The binder covered a surface of an Aspergillus NAD(P)-binding protein formed by the edge of a β-sheet, the helices on either side of it and nearby loops. The binder, a 63-residue miniprotein, laid its first strand along the sheet edge and rested a helix beside it. All complexes described here were modeled, and the binding outcomes were predicted from them rather than measured.

Target sequence: MSSPTIYLITGASRGIGLSLTQTLLLRPNTIVIATMRNPITNSLYTNPPPTSPTSTFILLPLDIQSTTSITNAIETLKSTHHITHIDTVISNAGYYNDATHRVDNIPLDTVQLHFDVNTLGVIRLFQGVYDMLKKSTKPVFVTVSSFLGSIGGLEEEFFPGAAYGVSKAAGNWVTRKMHVENEGMVCFMVHPG

Starting binder sequence: LKKYFVFIPFKDKDMTFKDMGPVIIKALDLLDEGVTPEEFKEKVYEEAGGYEIEIRVYDPDAN

The starting design served as the current lead for the first variant, which combined K3R and I24H. Binder Lys3, in a loop, made a backbone hydrogen bond to target His179, while Ile24, in the helix, lay against target Ile16, Leu20 and Val190. The pair was predicted to diminish binding and was dropped. The binder could not be placed reliably, so its new contacts were unknown, although a polar histidine would plausibly suit that aliphatic patch poorly.

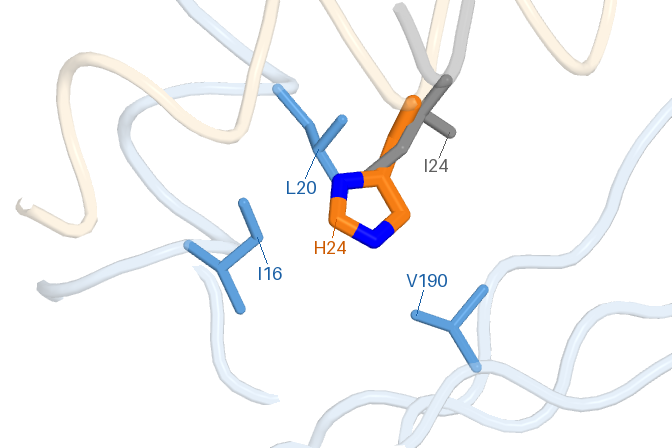
Binder mutation I24H, with the old side chain in gray, the new one in orange, and target Ile16, Leu20 and Val190 in blue. Here and below, any dashes link polar atoms that lie close in one sampled model; only those that persist from model to model count as bonds in the text.

I25E and L28I both altered the helix. Binder Ile25 touched target Leu20, Thr23, Leu24 and Arg27, and Leu28 touched target Thr88 and Phe188. Predicted binding was essentially unchanged, so the starting design remained the current lead. Glu25 kept both leucine contacts, hydrogen-bonded to Thr23 and formed a salt bridge with Arg27, while Ile28 added target Val142. The new interactions may only have repaid the cost of partly burying a charge.

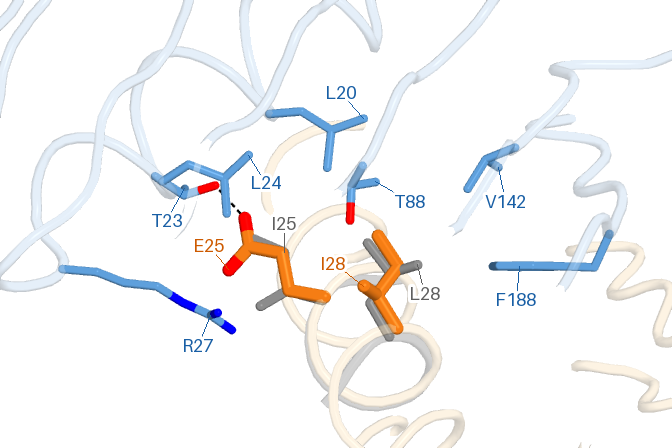
Binder mutations I25E and L28I with target Leu20, Thr23, Leu24, Arg27, Thr88, Val142 and Phe188.

P9E replaced a proline in the binder's first strand that rested against target His191. This single mutation was predicted to boost binding greatly, and the variant became the current lead. Glu9 touched the same histidine, and a contact with target Val190 passed from binder Phe7 to Phe10. The contacts hardly explained so large an effect. A likelier cause lay in the backbone, since proline lacks an amide hydrogen and its ring fits poorly into a regular β-strand.

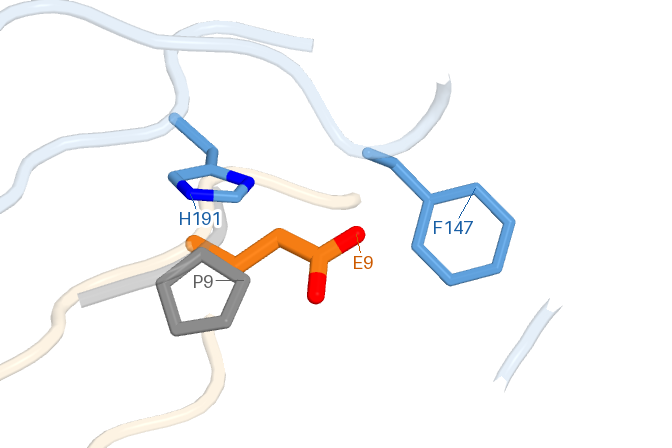
Binder mutation P9E beside target Phe147 and His191.

F5S and I8V changed the same strand. Binder Phe5 sat among target Thr175, Arg176, His179, Cys187 and Met189, and the backbone of Ile8 paired with that of target Met189 and His191. The variant was predicted to destabilize the complex severely and was set aside. Ser5 only grazed Arg176 and His179, whereas Val8 preserved the pairing and touched target Phe188. Losing the aromatic ring that filled the space between the target's helix and sheet was probably the main cost.

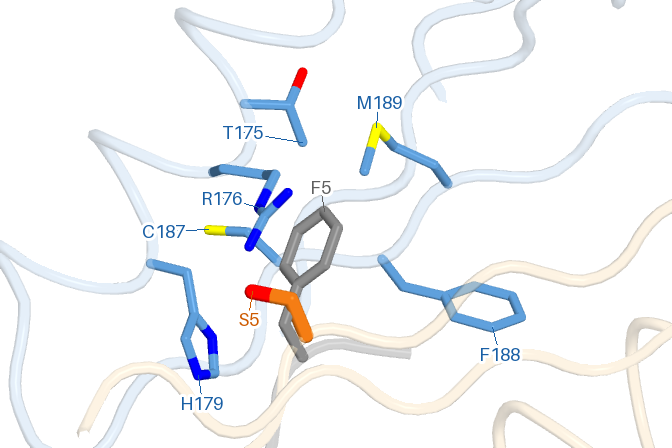
Binder mutation F5S among target Thr175, Arg176, His179, Cys187, Phe188 and Met189.

Another variant paired G21A with L28I. Binder Gly21 scarcely reached target Ile16, Ser19 and Leu20, while Leu28 met target Thr88 and Phe188. Together the mutations were predicted to stabilize the complex, and both entered the current lead. Ala21 settled against Ser19 and Leu20, and Ile28 added target Val142, although the salt bridge from binder Asp32 to target Lys138 was among the contacts lost. Alanine favors a helix more than glycine does, and its methyl group may have filled a small gap, but neither mutation was tested alone.

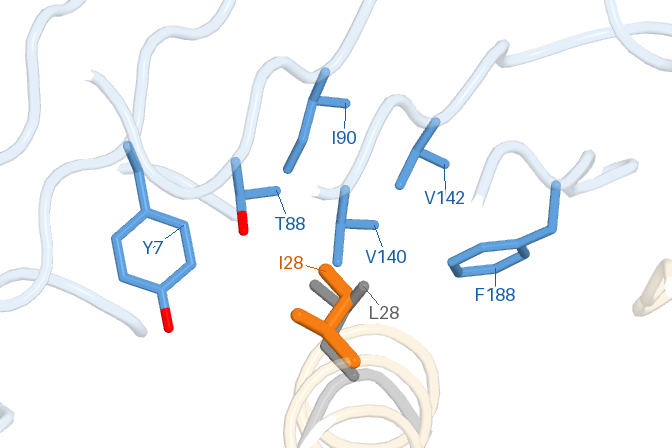
Binder mutation L28I with target Tyr7, Thr88, Ile90, Val140, Val142 and Phe188.

F10Y and K18Y introduced two tyrosines. In the strand, binder Phe10 contacted target Val190 and Pro192 and shared a backbone hydrogen bond with His191; in the helix, binder Lys18 brushed target Ser19 and Gln22. Predicted binding diminished sharply, and the current lead stood. Tyr10 retained the phenylalanine's contacts and Tyr18 skimmed Ser19, so the contacts did not account for the loss.

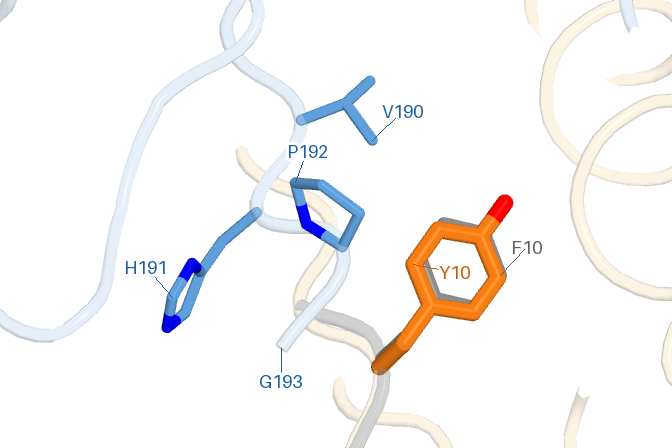
Binder mutation F10Y near target Val190, His191, Pro192 and Gly193.

I28Q placed an amide where the binder's isoleucine touched target Thr88, Val142 and Phe188. It was predicted to destabilize the complex, so isoleucine stayed. Gln28 hydrogen-bonded to target Tyr7 and Thr88 and lay against Val140 and Phe188, but no longer reached Val142. The new bonds apparently did not compensate for stripping water from a polar group on this largely hydrophobic face of the sheet.

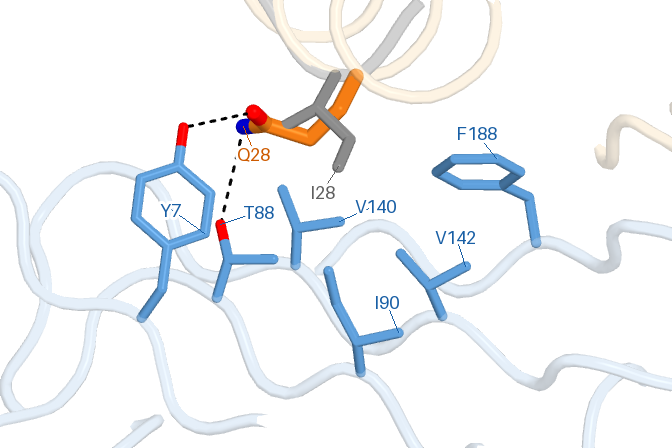
Binder mutation I28Q with target Tyr7, Thr88, Ile90, Val140, Val142 and Phe188.

K2A and D32I removed two binder charges: Lys2, in the loop against target Val186, and Asp32, in the helix against target Lys138. The combination was predicted to boost binding and was carried forward. Ile32 touched both Lys138 and target Val140, while Ala2 made little contact. Elsewhere, binder Leu1 gained target Lys138 and Val186, and binder Ala27 gained target Phe188. Extending the helix's hydrophobic face may have helped, as may the repositioned N-terminus, but the contributions could not be separated.

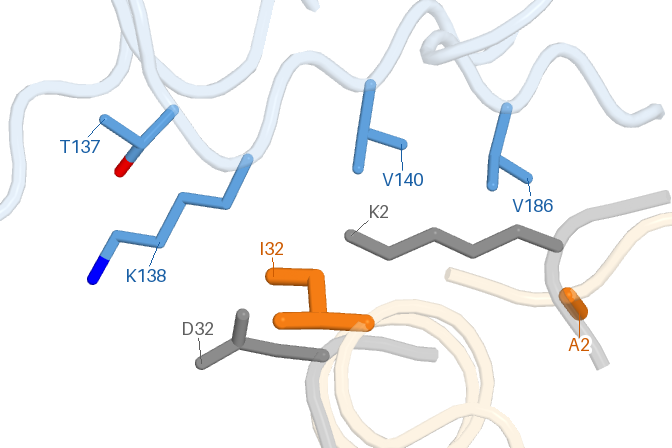
Binder mutations D32I and K2A with target Thr137, Lys138, Val140 and Val186.

I8M and F10R altered two strand residues. Binder Ile8 made backbone hydrogen bonds to target Met189 and His191, and Phe10 bonded to His191 while touching target Val190 and Pro192. The complex was predicted to be about as stable as before, and neither mutation was kept. The backbone pairing survived, Met8 added target Phe188 and Val190, and Arg10 gave up Val190 but reached target Gly193 and hydrogen-bonded to the backbone of Pro192. These gains may have balanced the loss of the ring.

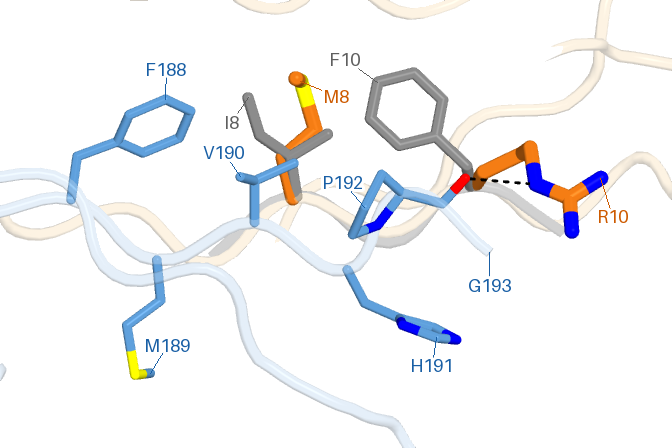
Binder mutations I8M and F10R along target Phe188 through Gly193.

K3H was combined with A21F. In the current lead, binder Lys3 formed a salt bridge with target Glu183 as well as its backbone bond to His179, and Ala21 faced target Ser19 and Leu20. This variant was predicted to diminish binding greatly and was discarded. His3 kept the backbone bond but lost the salt bridge. Phe21 extended to target Thr23, while binder Ile25 lost touch with target Leu24. The bulky ring may have wedged the helices apart, and the missing charge pair may also have mattered.

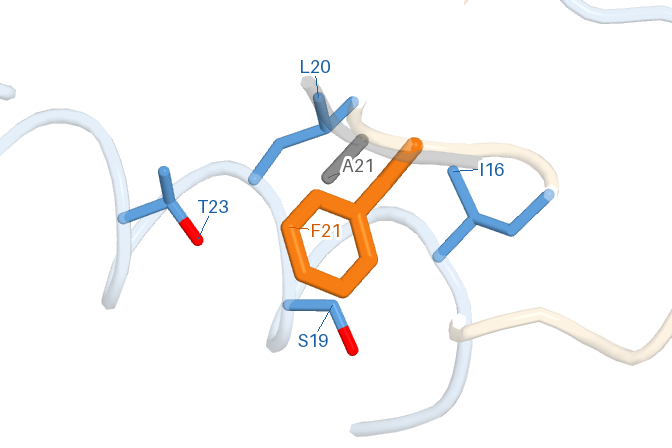
Binder mutation A21F facing target Ile16, Ser19, Leu20 and Thr23.

A21I and I32F enlarged two residues of the binder's helix, Ala21 against target Ser19 and Leu20, and Ile32 against target Lys138 and Val140. The prediction was a destabilized complex, leaving the current lead in place. Ile21 added target Thr23, and Phe32 spread onto target Pro139, Gly184 and Val186, while binder Leu1 lost its contacts with Lys138, Gly184 and Val186. The phenylalanine seemed to compete with Leu1 for the same surface, and Ile21 may have crowded the target's helix.

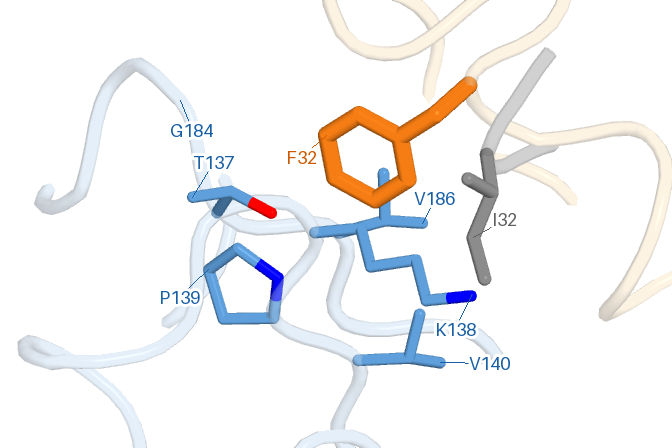
Binder mutation I32F with target Thr137, Lys138, Pro139, Val140, Gly184 and Val186.

F10L and A21V replaced binder Phe10, which lay on target Val190 and Pro192, and Ala21, which lay on target Ser19 and Leu20. They were predicted to diminish binding and were not retained. Leu10 kept its backbone bond but exchanged Val190 for target Gly193, and Val21 added target Ile16 and Thr23. Like the phenylalanine and isoleucine variants, this one suggested that position 21 had little room beyond a methyl group, although each carried a second mutation.

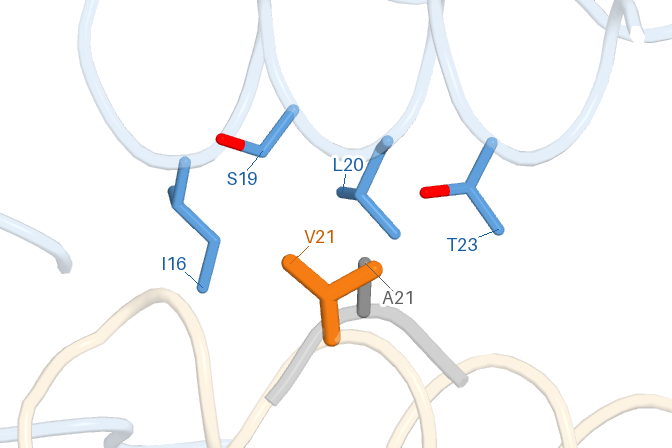
Binder mutation A21V facing target Ile16, Ser19, Leu20 and Thr23.

I24K substituted lysine for the binder isoleucine that contacted target Ile16, Leu20 and Val190. On its own, it was predicted to destabilize the complex severely, and it was rejected. Lys24 kept Ile16 and Val190 and reached target Pro192, but lost Leu20. Farther away, binder Tyr4 and Phe5 both lost contact with target His179. Burying an unpaired charge in this hydrophobic patch was probably costly and may have shifted the whole binder.

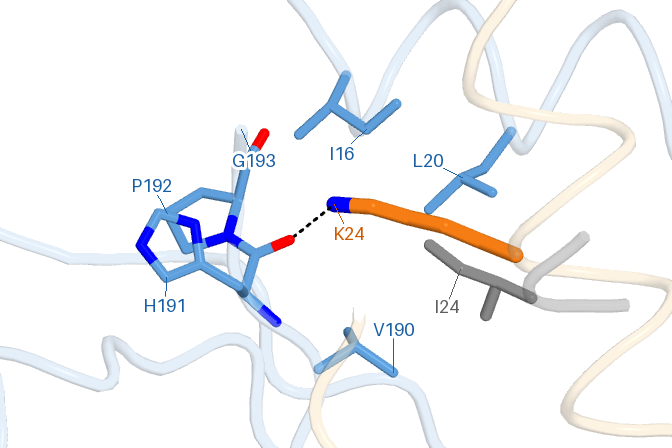
Binder mutation I24K among target Ile16, Leu20, Val190, His191, Pro192 and Gly193.

A2W and I28V enlarged one binder side chain and shortened another. Ala2 lay at the fringe of target His179 and Val186, while Ile28 by then touched target Val140, Val142 and Phe188. Binding was predicted to diminish, so the current lead was unchanged. Trp2 made no more contact than alanine had, and Val28 fell short of Val142. The valine may have left a cavity for which the tryptophan offered nothing in return.

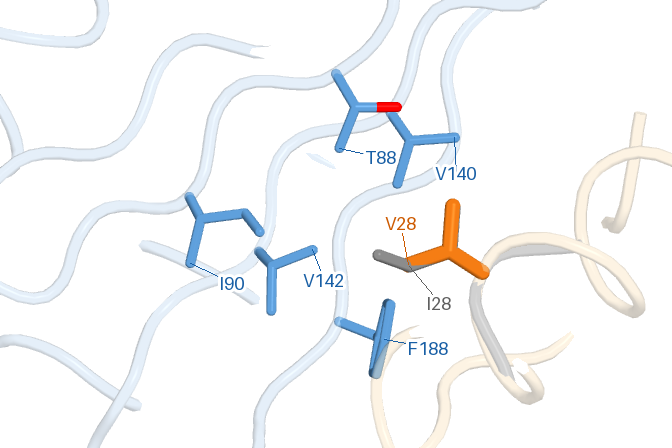
Binder mutation I28V with target Thr88, Ile90, Val140, Val142 and Phe188.

K18Y was also paired with I25Q. Binder Lys18 lightly touched target Ser19 and Gln22, and Ile25 rested on target Leu20, Thr23 and Leu24. The pair was predicted to destabilize the complex and was left out. Tyr18 met Thr23, while Gln25 hydrogen-bonded to Thr23 and touched target Leu24 and Arg27 but lost Leu20. Unlike the earlier glutamate, glutamine could form no salt bridge to offset its polarity. Tyr18 may also have contributed, since both variants containing it fared worse.

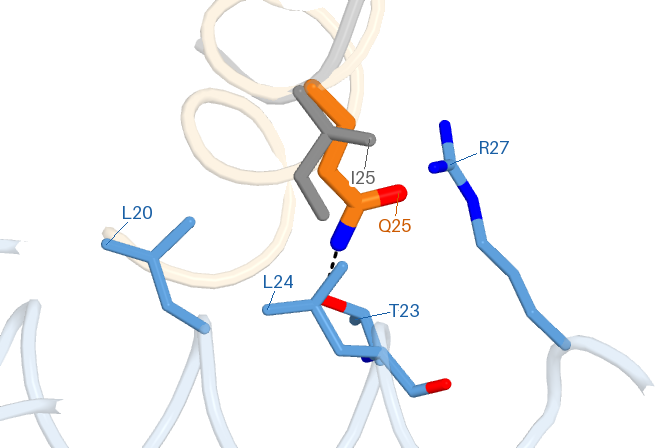
Binder mutation I25Q beside target Leu20, Thr23, Leu24 and Arg27.

The best design of the series carried K2A, P9E, G21A, L28I and D32I, which together were predicted to boost binding greatly over the start, with a confidently modeled interface.

Final binder sequence: LAKYFVFIEFKDKDMTFKDMAPVIIKAIDLLIEGVTPEEFKEKVYEEAGGYEIEIRVYDPDAN

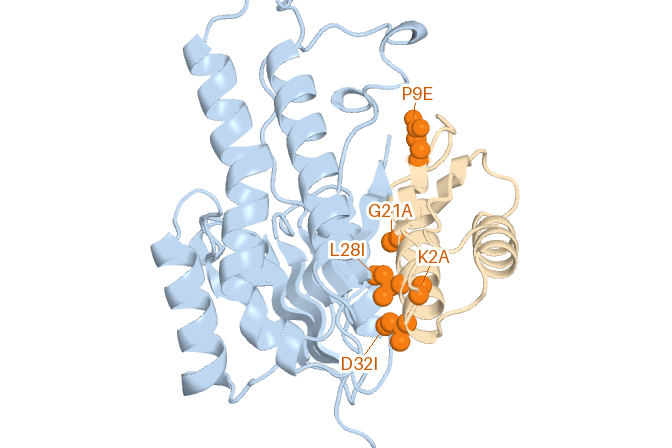
The whole final complex, with the target in pale blue, the binder in pale orange and the side chains that differ from the start as orange spheres.

The predictions favored a binder that extended the target's sheet through backbone hydrogen bonds from positions 6, 8 and 10 to target Met189 and His191, with glutamate rather than proline at 9 and a large aromatic side chain at 5. The side chains at 8 and 10 allowed some latitude, since methionine and arginine together were tolerated. Along the binder's helix, the preferred pattern was a small alanine at 21 and isoleucines at 24, 25, 28 and 32, covering the hydrophobic surface from target Ile16 and Leu20 across to Val140 and Phe188. Charges fitted at the rim, where binder Lys3 and Asp29 paired with target Glu183 and Arg27, respectively. The predictions argued most directly against a charge at binder position 24 or a polar amide at 28. With less certainty, because the mutations came in pairs, they also disfavored shrinking position 5 or 28, exceeding alanine at 21, and placing bulky aromatic residues at 2, 18 or 32.